An antibody against this site on deoxyxylulose-5-phosphate synthase from Actinomycetes faces a mixed surface. Leucine, methionine and other nonpolar side chains, mostly on helices, lie among arginines and glutamates. The problem is to cover the nonpolar parts without burying charged or polar groups that have no partner.

Target sequence, possibly one domain of the enzyme: MANAKTSYVCLPCRASYKQPYDSTRQRICPRCAEPLIHAGSAFAVPRRRDVAAWRTLSVLLNAGVGFHKSCCGGPGYRPRTLREVRERMAYAGRSGEPIARALVRYDVP

Starting antibody Fv: VH: EVQLVQSGAEVKKPGASVKVSCKASGYIFEFYNMHWVRQAPGQGLEWIGYITPAIDLTTYARKFQGRVTMTADTSTSTVYMELSSLRSEDTAVYYCAREEPALASGLLYWGQGTLVTVSS VL: DVQVTQSPSSLSASVGDRVTITCRSSQSLLDSNGKNYLSWYLHKPGKAPQLLIYEASKRVSGVPDRFSGSGSGTDFTLTISSLQPEDFATYYCQQSYTLRFTFGQGTKVEIK

The predicted pose of the binder on its target:
């Protein structure tokens, strides 16, 4: 499907932009000129003033966690709080598995 | 604009500790990971570790485990790296570098470097 | 830990030459979304390292198009299509796939 749009996120501006997917170029924020992060088509942007949600989101995006549609229509489990993030990061540390995989685990031992 | 400004050069004796600072500006400090990388004379780049300020989580290279401590002060947008039990082979230029998630965790922005010299 | 090994350790070249540097990883750097977590840096004495290439093949904004990256999984290549005077430097590959990042040992590109 040509021109299907996906979300690109600017962390400094706490904003998102819908653009056609293009893995061949770096997209730039029109407000601050920082590189945009490809977040995925199942991304739901938090309100700009919701600093806690943006902190949680920033950790996920830094770890390479995306919000892409799965076979089931949504991205699957994603932590919504820093507590959930900390639990999964601690698990990644003791298990040795990649951070991005640990962060999307439904539950952790 | 993103800037990382590091503290000045240090000269230390073997067995001492050094604490290098990296003050960040031009972005939301807690939204990005900060790394430390060093280069000893005649050697390549060596990754030391990183800190995730939003959750106060650190990850260190195995070689430095037990000798390095990284901290972040969000009120001053500053990261610190402390290296203890210094030896002559710890003589190096130490860089802070900010990870860029848009570039697959590439280290896009770098401080100017801090020379640490360990000599008797 | 993941090891990345560069080849050659050094090379001599003239302005205008095509230069190729390889990087081999001890495990795949390709994630389930098709991204390769391999970056290339340029480093000159007295200056901070400069990120050139990310995701194995993508140029950072402002990096000249003579720099290109290729490869996937465990084998990666940086190519400089026509070497310029400012390109004499040491180049590093670096993996960011695992918890602990690693740099290659570096490839010094010297003037012949």
């Amino acid at each position: 499907m040509a021109n299907a749009k996906t979300s690109y996120v600017c962390l400094p501006c706490r904003a998102s932009y819908k653009q056609p997917y293009d893995s061949t170029r770096q997209r730039i924020c029109p407000r601050c000129a920082e590189p945009l992060i490809h977040a995925g088509s199942a991304f739901a942007v938090p309100r700009r003033r919701d600093v806690a949600a943006w902190r949680t989101l920033s950790v996920l995006l830094n770890a390479g966690v995306g919000f892409h549609k799965s076979c089931c229509g949504g991205p699957g489990y994603r932590p919504r709080t820093l507590r959930e993030v900390r639990e999964r990061m601690a698990y990644a540390g003791r298990s040795g598995e990649p951070i991005a995989r640990a962060l999307v685990r439904y539950d952790v031992p | 604009e993103v800037q990382l400004v590091q503290s000045g050069a240090e000269v230390k004796k073997p067995g001492a500790s050094v604490k290098v600072s990296c003050k960040a500006s031009g972005y939301i400090f807690e939204f990005y990971n900060m790394h430390w990388v060093r280069q000893a004379p005649g050697q390549g780049l060596e990754w030391i570790g990183y800190i995730t300020p939003a959750i106060d989580l650190t990850t260190y290279a195995r070689k430095f485990q037990g000798r390095v401590t990284m901290t972040a002060d969000t009120s001053t947008s500053t990261v610190y790296m402390e290296l203890s039990s210094l030896r002559s082979e710890d003589t190096a230029v130490y860089y802070c570098a900010r990870e860029e998630p848009a570039l697959a965790s590439g280290l896009l922005y770098w401080g100017q470097g801090t020379l640490v010299t360990v000599s008797s | 830990d993941v090891q990345v090994t560069q080849s050659p350790s050094s090379l001599s070249a003239s302005v205008g030459d095509r230069v190729t540097i390889t990087c081999r990883s001890s495990q795949s750097l390709l994630d389930s979304n098709g991204k390769n977590y391999l970056s290339w840096y340029l480093h000159k004495p007295g200056k901070a390292p400069q990120l050139l290439i990310y995701e194995a093949s993508k140029r950072v904004s402002g990096v000249p198009d003579r720099f290109s990256g290729s490869g996937s999984g465990t084998d990666f290549t940086l190519t400089i299509s026509s070497l310029q005077p400012e390109d004499f430097a040491t180049y590093y590959c670096q993996q960011s796939y695992t918890l602990r990042f690693t740099f290659g040992q570096g490839t010094k590109v010297e003037i012949k």

Residues are numbered sequentially along each chain, not by an antibody scheme. All structures and changes in binding here are computed, not measured. Each design is compared with its parent, the best design so far.

## Heavy-chain Leu57 to Phe

Heavy-chain Leu57, in CDR-H2, rests against target Met89. With Phe in its place, the design ranks better and becomes the parent. The ring keeps the same partner, and its broader face probably covers the flexible, polarizable methionine more fully.

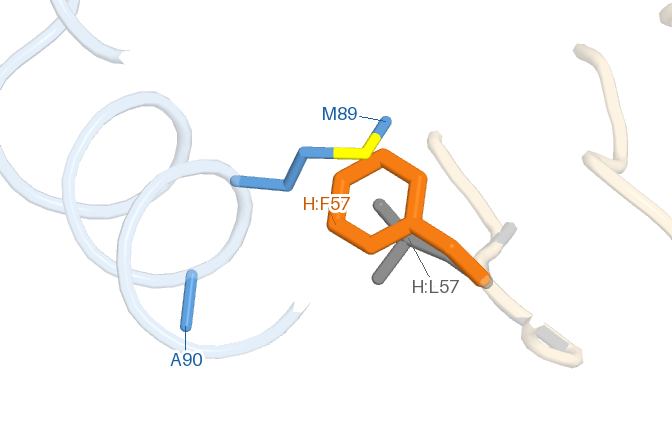
Heavy-chain Leu57 (gray) to Phe (orange), with target Met89 and Ala90 in blue. In every panel, a dashed line is a polar contact in that particular model; the discussion ignores those that don't recur across predictions.

## Heavy-chain Glu30 to Asp

In CDR-H1, heavy-chain Glu30 lies along target Arg55 and forms a salt bridge with it. Shortening it to Asp is predicted to be neutral, so Glu stays. Asp keeps the salt bridge but loses the packing, which apparently contributes little.

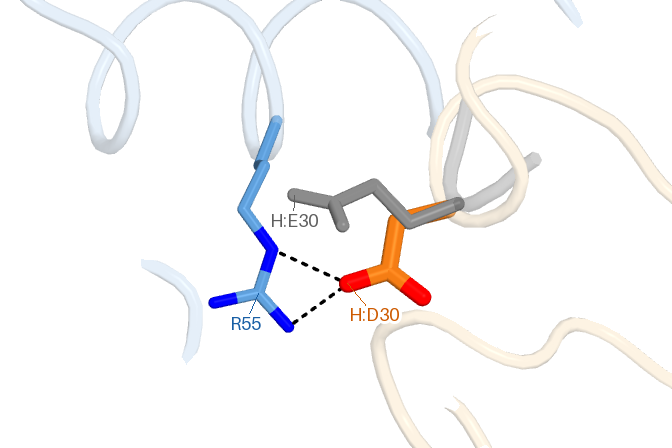
Heavy-chain Glu30 to Asp, beside target Arg55.

## Heavy-chain Ile28 to Trp

This mutation puts Trp in place of heavy-chain Ile28, a CDR-H1 residue touching target Pro12. The design ranks about level with the parent and is not kept. The indole lies against target Arg14 instead, perhaps trading one contact for another of similar worth.

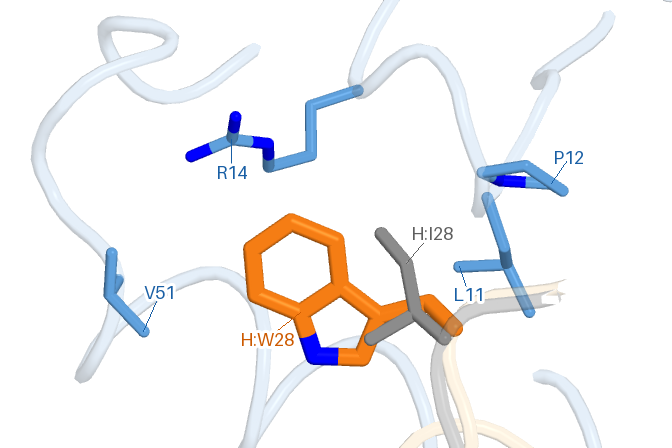
Heavy-chain Ile28 to Trp, with target Leu11, Pro12, Arg14 and Val51.

## Heavy-chain Pro101 to Lys

Heavy-chain Pro101, in CDR-H3, sits against target Ile37 and Asn62. Replacing it with Lys gives a far poorer predicted binder, and Pro is retained. Lys still touches Asn62, but both it and heavy-chain Ala102 lose Ile37, while heavy-chain Ile55 gains a contact with target Val59. The rigid proline ring likely supplies nonpolar surface and shapes the loop over Ile37, jobs that a flexible, charged side chain does poorly.

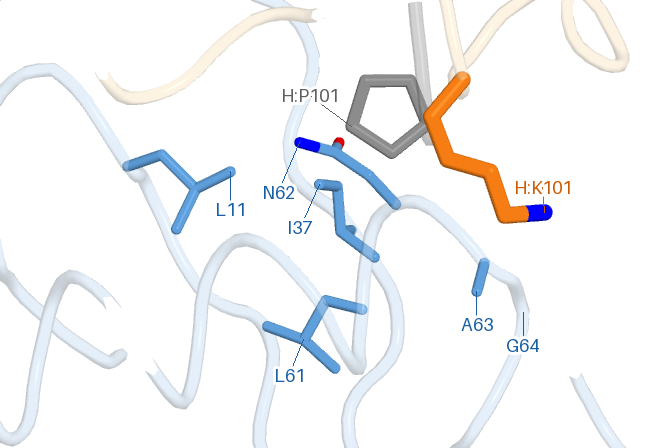
Heavy-chain Pro101 to Lys, with target Leu11, Ile37 and Leu61 through Gly64.

## Heavy-chain Glu30 to Trp

Here Trp replaces heavy-chain Glu30, the salt-bridge partner of target Arg55. The mutation is expected to hurt and is dropped. Trp contacts target Val51 and Arg55 without a salt bridge, and heavy-chain Phe31 loses its packing against Arg55. Heavy-chain Ala54 gains a backbone hydrogen bond to Arg55, and heavy-chain Ile55 reaches target Val59, but these do not compensate. The bulky ring may disturb the fit around the arginine, so the lost charge need not be the cause.

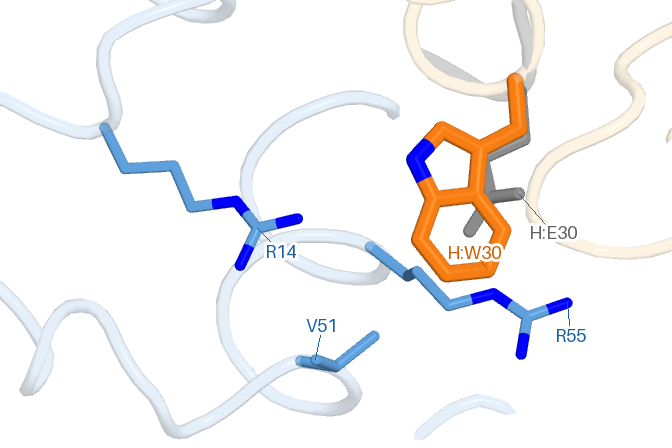
Heavy-chain Glu30 to Trp, near target Arg14, Val51 and Arg55.

## Heavy-chain Ala54 to Gly

Heavy-chain Ala54, in CDR-H2, only grazes target Val59, Leu82 and Arg86. The Gly design ranks lower, leaving the parent unchanged. Gly makes similarly faint contact, with target Arg55, Leu82 and Arg86, so the contacts do not explain the drop. Removing the methyl group may loosen the loop or leave a small gap.

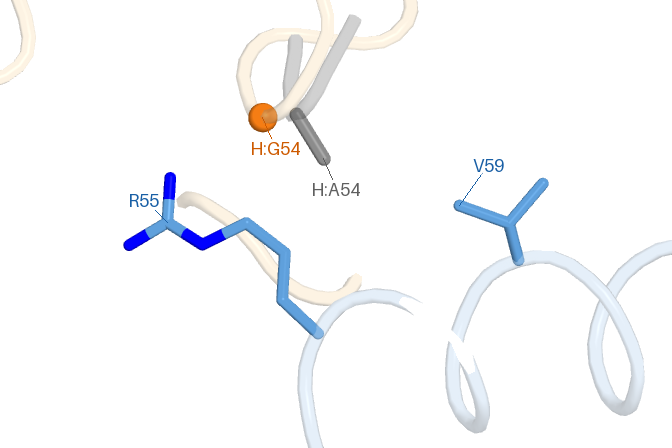
Heavy-chain Ala54 to Gly, with target Arg55 and Val59.

## Heavy-chain Ile28 to Thr

Heavy-chain Ile28, against target Pro12, changes to Thr, which is also beta-branched but smaller and more polar. This design ranks higher and is the new parent. Thr keeps the Pro12 contact, while heavy-chain Ala54 and Ile55 settle against target Arg55 and Val59, respectively. A hydroxyl may suit this spot better than extra hydrocarbon, or CDR-H2 may seat more closely. The Val59 contact alone is a weak explanation, since it also appears in poorer designs.

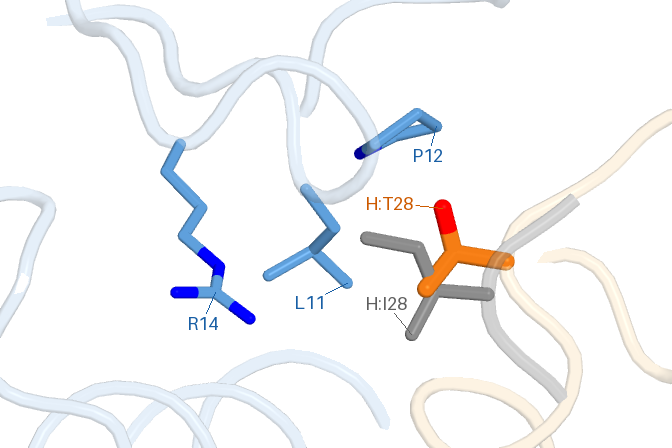
Heavy-chain Ile28 to Thr, alongside target Leu11, Pro12 and Arg14.

## Heavy-chain Tyr32 to Leu

In the parent, heavy-chain Tyr32 of CDR-H1 covers target Leu11 and Pro12. Mutation to Leu leaves the ranking essentially unchanged and is not carried forward. Leu touches only Leu11, but heavy-chain Thr28 gains a hydrogen bond to the Pro12 backbone, and heavy-chain Ala54 gains a backbone hydrogen bond to target Arg55. These may offset the smaller nonpolar surface.

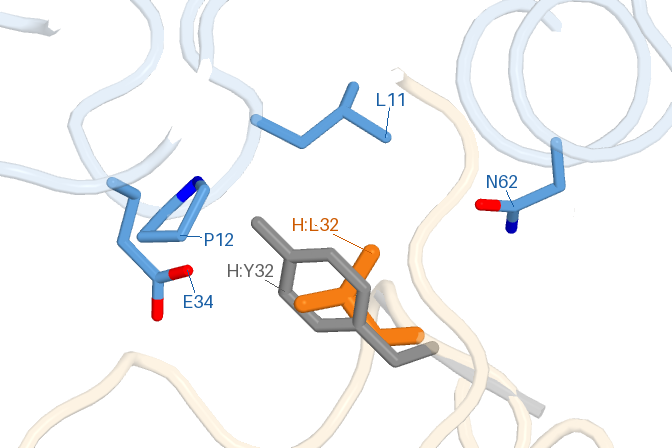
Heavy-chain Tyr32 to Leu, with target Leu11, Pro12, Glu34 and Asn62.

## Heavy-chain Tyr32 to Phe

Changing heavy-chain Tyr32 to Phe removes the hydroxyl from the ring that meets target Leu11 and Pro12. The predicted effect is neutral, and Tyr remains. Both contacts persist, and hydrogen bonds appear from heavy-chain Thr28 to the Pro12 backbone and from heavy-chain Tyr109 to target Glu34. Together with the Leu design, this suggests that nonpolar contact with Leu11 is enough here.

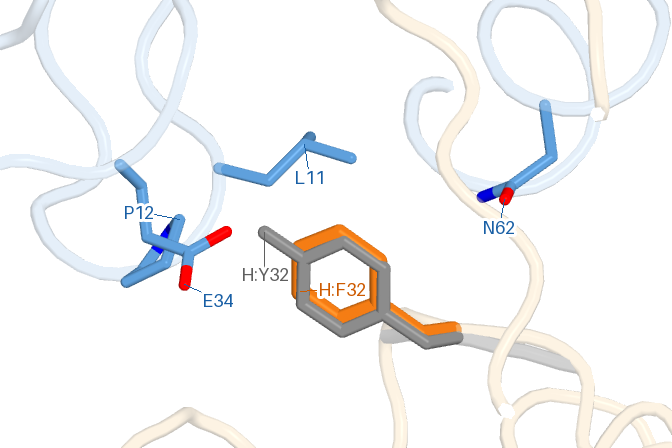
Heavy-chain Tyr32 to Phe, near target Leu11, Pro12, Glu34 and Asn62.

## Heavy-chain Glu99 to Gln

Heavy-chain Glu99, in CDR-H3, makes only glancing contact with target Asn62. Its mutation to Gln is predicted to be beneficial and joins the parent. Gln forms a hydrogen bond to the Asn62 backbone. The likely reason is that an amide can donate to a backbone carbonyl, which a carboxylate cannot, and also costs less to remove from water.

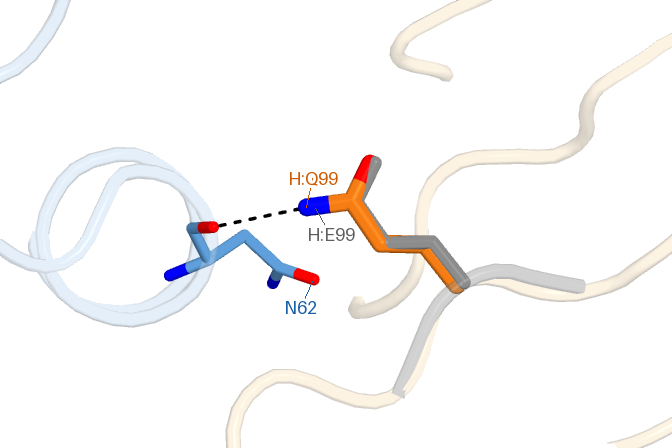
Heavy-chain Glu99 to Gln, beside target Asn62.

## Heavy-chain Ala54 to Glu

Heavy-chain Ala54 now rests against target Arg55, and this design gives it the longer, acidic side chain of Glu. It ranks worse, so Ala stays. Glu touches Arg55 without forming a salt bridge. Meanwhile, heavy-chain Glu30 loses its bridge to that arginine, heavy-chain Phe31 loses its packing there, and heavy-chain Asp56 loses a backbone hydrogen bond to target Arg86. Despite the complementary charge, Glu probably crowds a space that suits a methyl group.

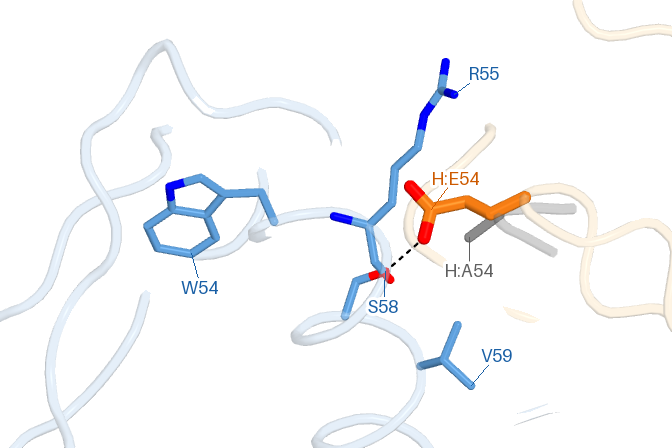
Heavy-chain Ala54 to Glu, with target Trp54, Arg55, Ser58 and Val59.

## Heavy-chain Phe57 to Asp

Asp takes the place of heavy-chain Phe57, which in the parent spans target Met89 and Ala90. The result is a poorer predicted binder and is set aside. Asp hardly reaches Met89. Heavy-chain Asp56 loses its backbone hydrogen bond to target Arg86, and light-chain Leu99 comes away from target Ala92. In exchange, heavy-chain Phe31 touches target Arg14 and light-chain Tyr97 hydrogen-bonds to target Arg101. A short carboxylate presumably cannot cover this nonpolar helix face as the ring does.

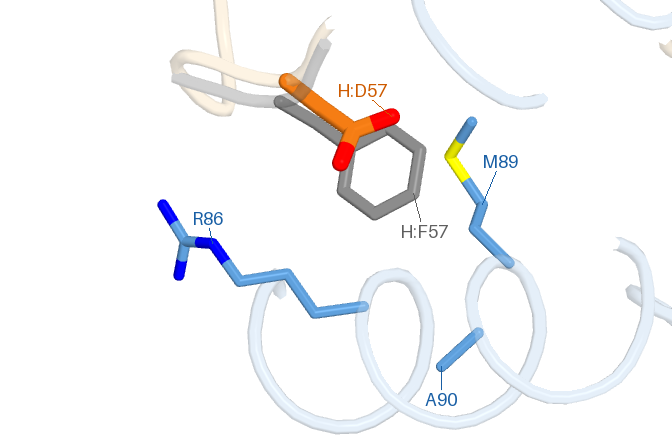
Heavy-chain Phe57 to Asp, with target Arg86, Met89 and Ala90.

## Heavy-chain Glu30 to Gln

Mutating heavy-chain Glu30 to Gln keeps its size but removes the charge that pairs with target Arg55. The design ranks about the same, and the parent keeps Glu. Gln just brushes target Arg55 and Ser58, while heavy-chain Ala54 gains a backbone hydrogen bond to Arg55. The salt bridge therefore seems dispensable, which points to bulk as the trouble with Trp.

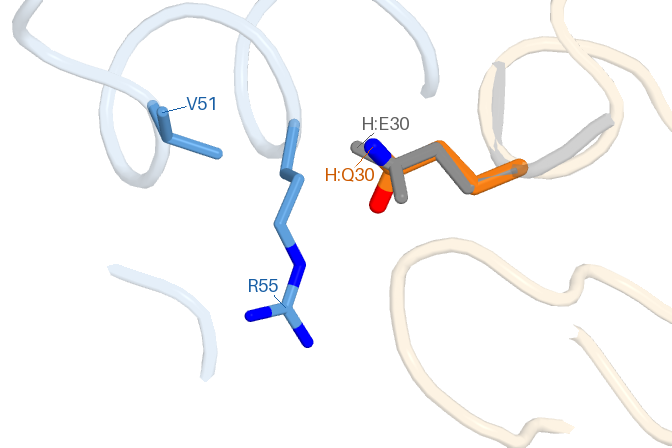
Heavy-chain Glu30 to Gln, near target Val51 and Arg55.

## Light-chain Tyr54 to Thr

Light-chain Tyr54 is a framework residue in marginal contact with target Gln26. Thr here is expected to neither help nor hurt, and is not adopted. It makes no lasting contact with the target. Heavy-chain Thr28 also loses target Pro12, and light-chain Leu99 loses target Met89, at no evident cost. The position is probably too peripheral to matter much.

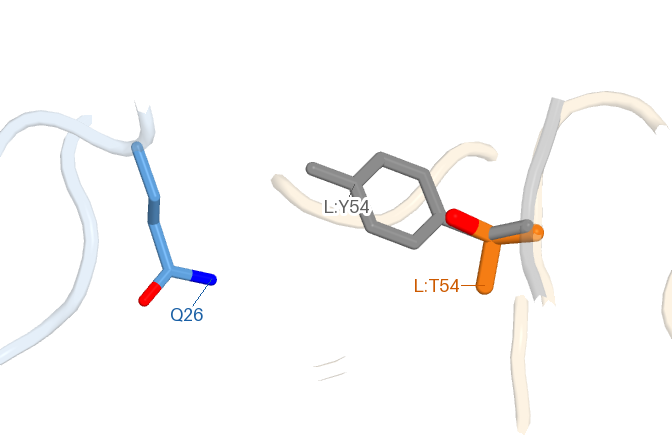
Light-chain Tyr54 to Thr, with target Gln26.

## Heavy-chain Phe31 to Tyr

Heavy-chain Phe31, in CDR-H1, nestles among target Leu11, Trp54, Arg55 and Ser58 and makes a backbone hydrogen bond to target Asn62. The change to Tyr is predicted to be neutral, so Phe is kept. Tyr preserves all these interactions and adds contact with target Arg14. The shared ring likely does the work, with the hydroxyl merely tolerated.

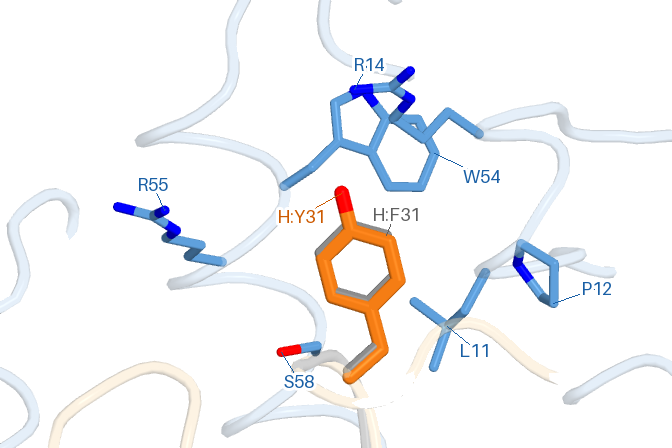
Heavy-chain Phe31 to Tyr, among target Leu11, Pro12, Arg14, Trp54, Arg55 and Ser58.

## The resulting design and what the target favors

The best design overall combines the heavy-chain mutations Leu57 to Phe, Ile28 to Thr and Glu99 to Gln. It ranks far better than the start, and its interface is predicted with confidence.

Final sequence: VH: EVQLVQSGAEVKKPGASVKVSCKASGYTFEFYNMHWVRQAPGQGLEWIGYITPAIDFTTYARKFQGRVTMTADTSTSTVYMELSSLRSEDTAVYYCARQEPALASGLLYWGQGTLVTVSS VL: DVQVTQSPSSLSASVGDRVTITCRSSQSLLDSNGKNYLSWYLHKPGKAPQLLIYEASKRVSGVPDRFSGSGSGTDFTLTISSLQPEDFATYYCQQSYTLRFTFGQGTKVEIK

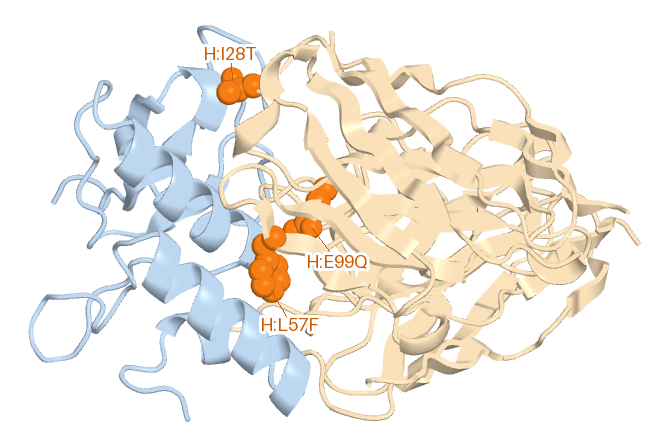
The whole final complex, with the target in pale blue, the binder in pale orange and the side chains that differ from the start as orange spheres.

The predictions favor nonpolar cover for the target's nonpolar patches. On the heavy chain, that means Pro101 against target Ile37, Phe57 over target Met89 and Ala90, Phe or Tyr at position 31 beside target Trp54, and Tyr, Phe or Leu at position 32 against target Leu11. Uncharged polar residues are preferred at heavy-chain position 99, where Gln bonds to the backbone of target Asn62, and position 28, where Thr meets target Pro12.

Other modelled contacts are untested by mutation. They include heavy-chain Ile55 against target Val59, Leu82, Val85 and Arg86, heavy-chain Arg98 paired with target Glu34, and light-chain Tyr97 and Leu99 around target Ile99.

Near target Arg55, fit appears to matter more than charge: heavy-chain position 30 accepts Glu, Asp or Gln, and position 54 favors Ala. The heavy-chain choices predicted to hurt are Trp at 30, Gly or Glu at 54, Asp at 57 and, most of all, Lys in place of Pro101.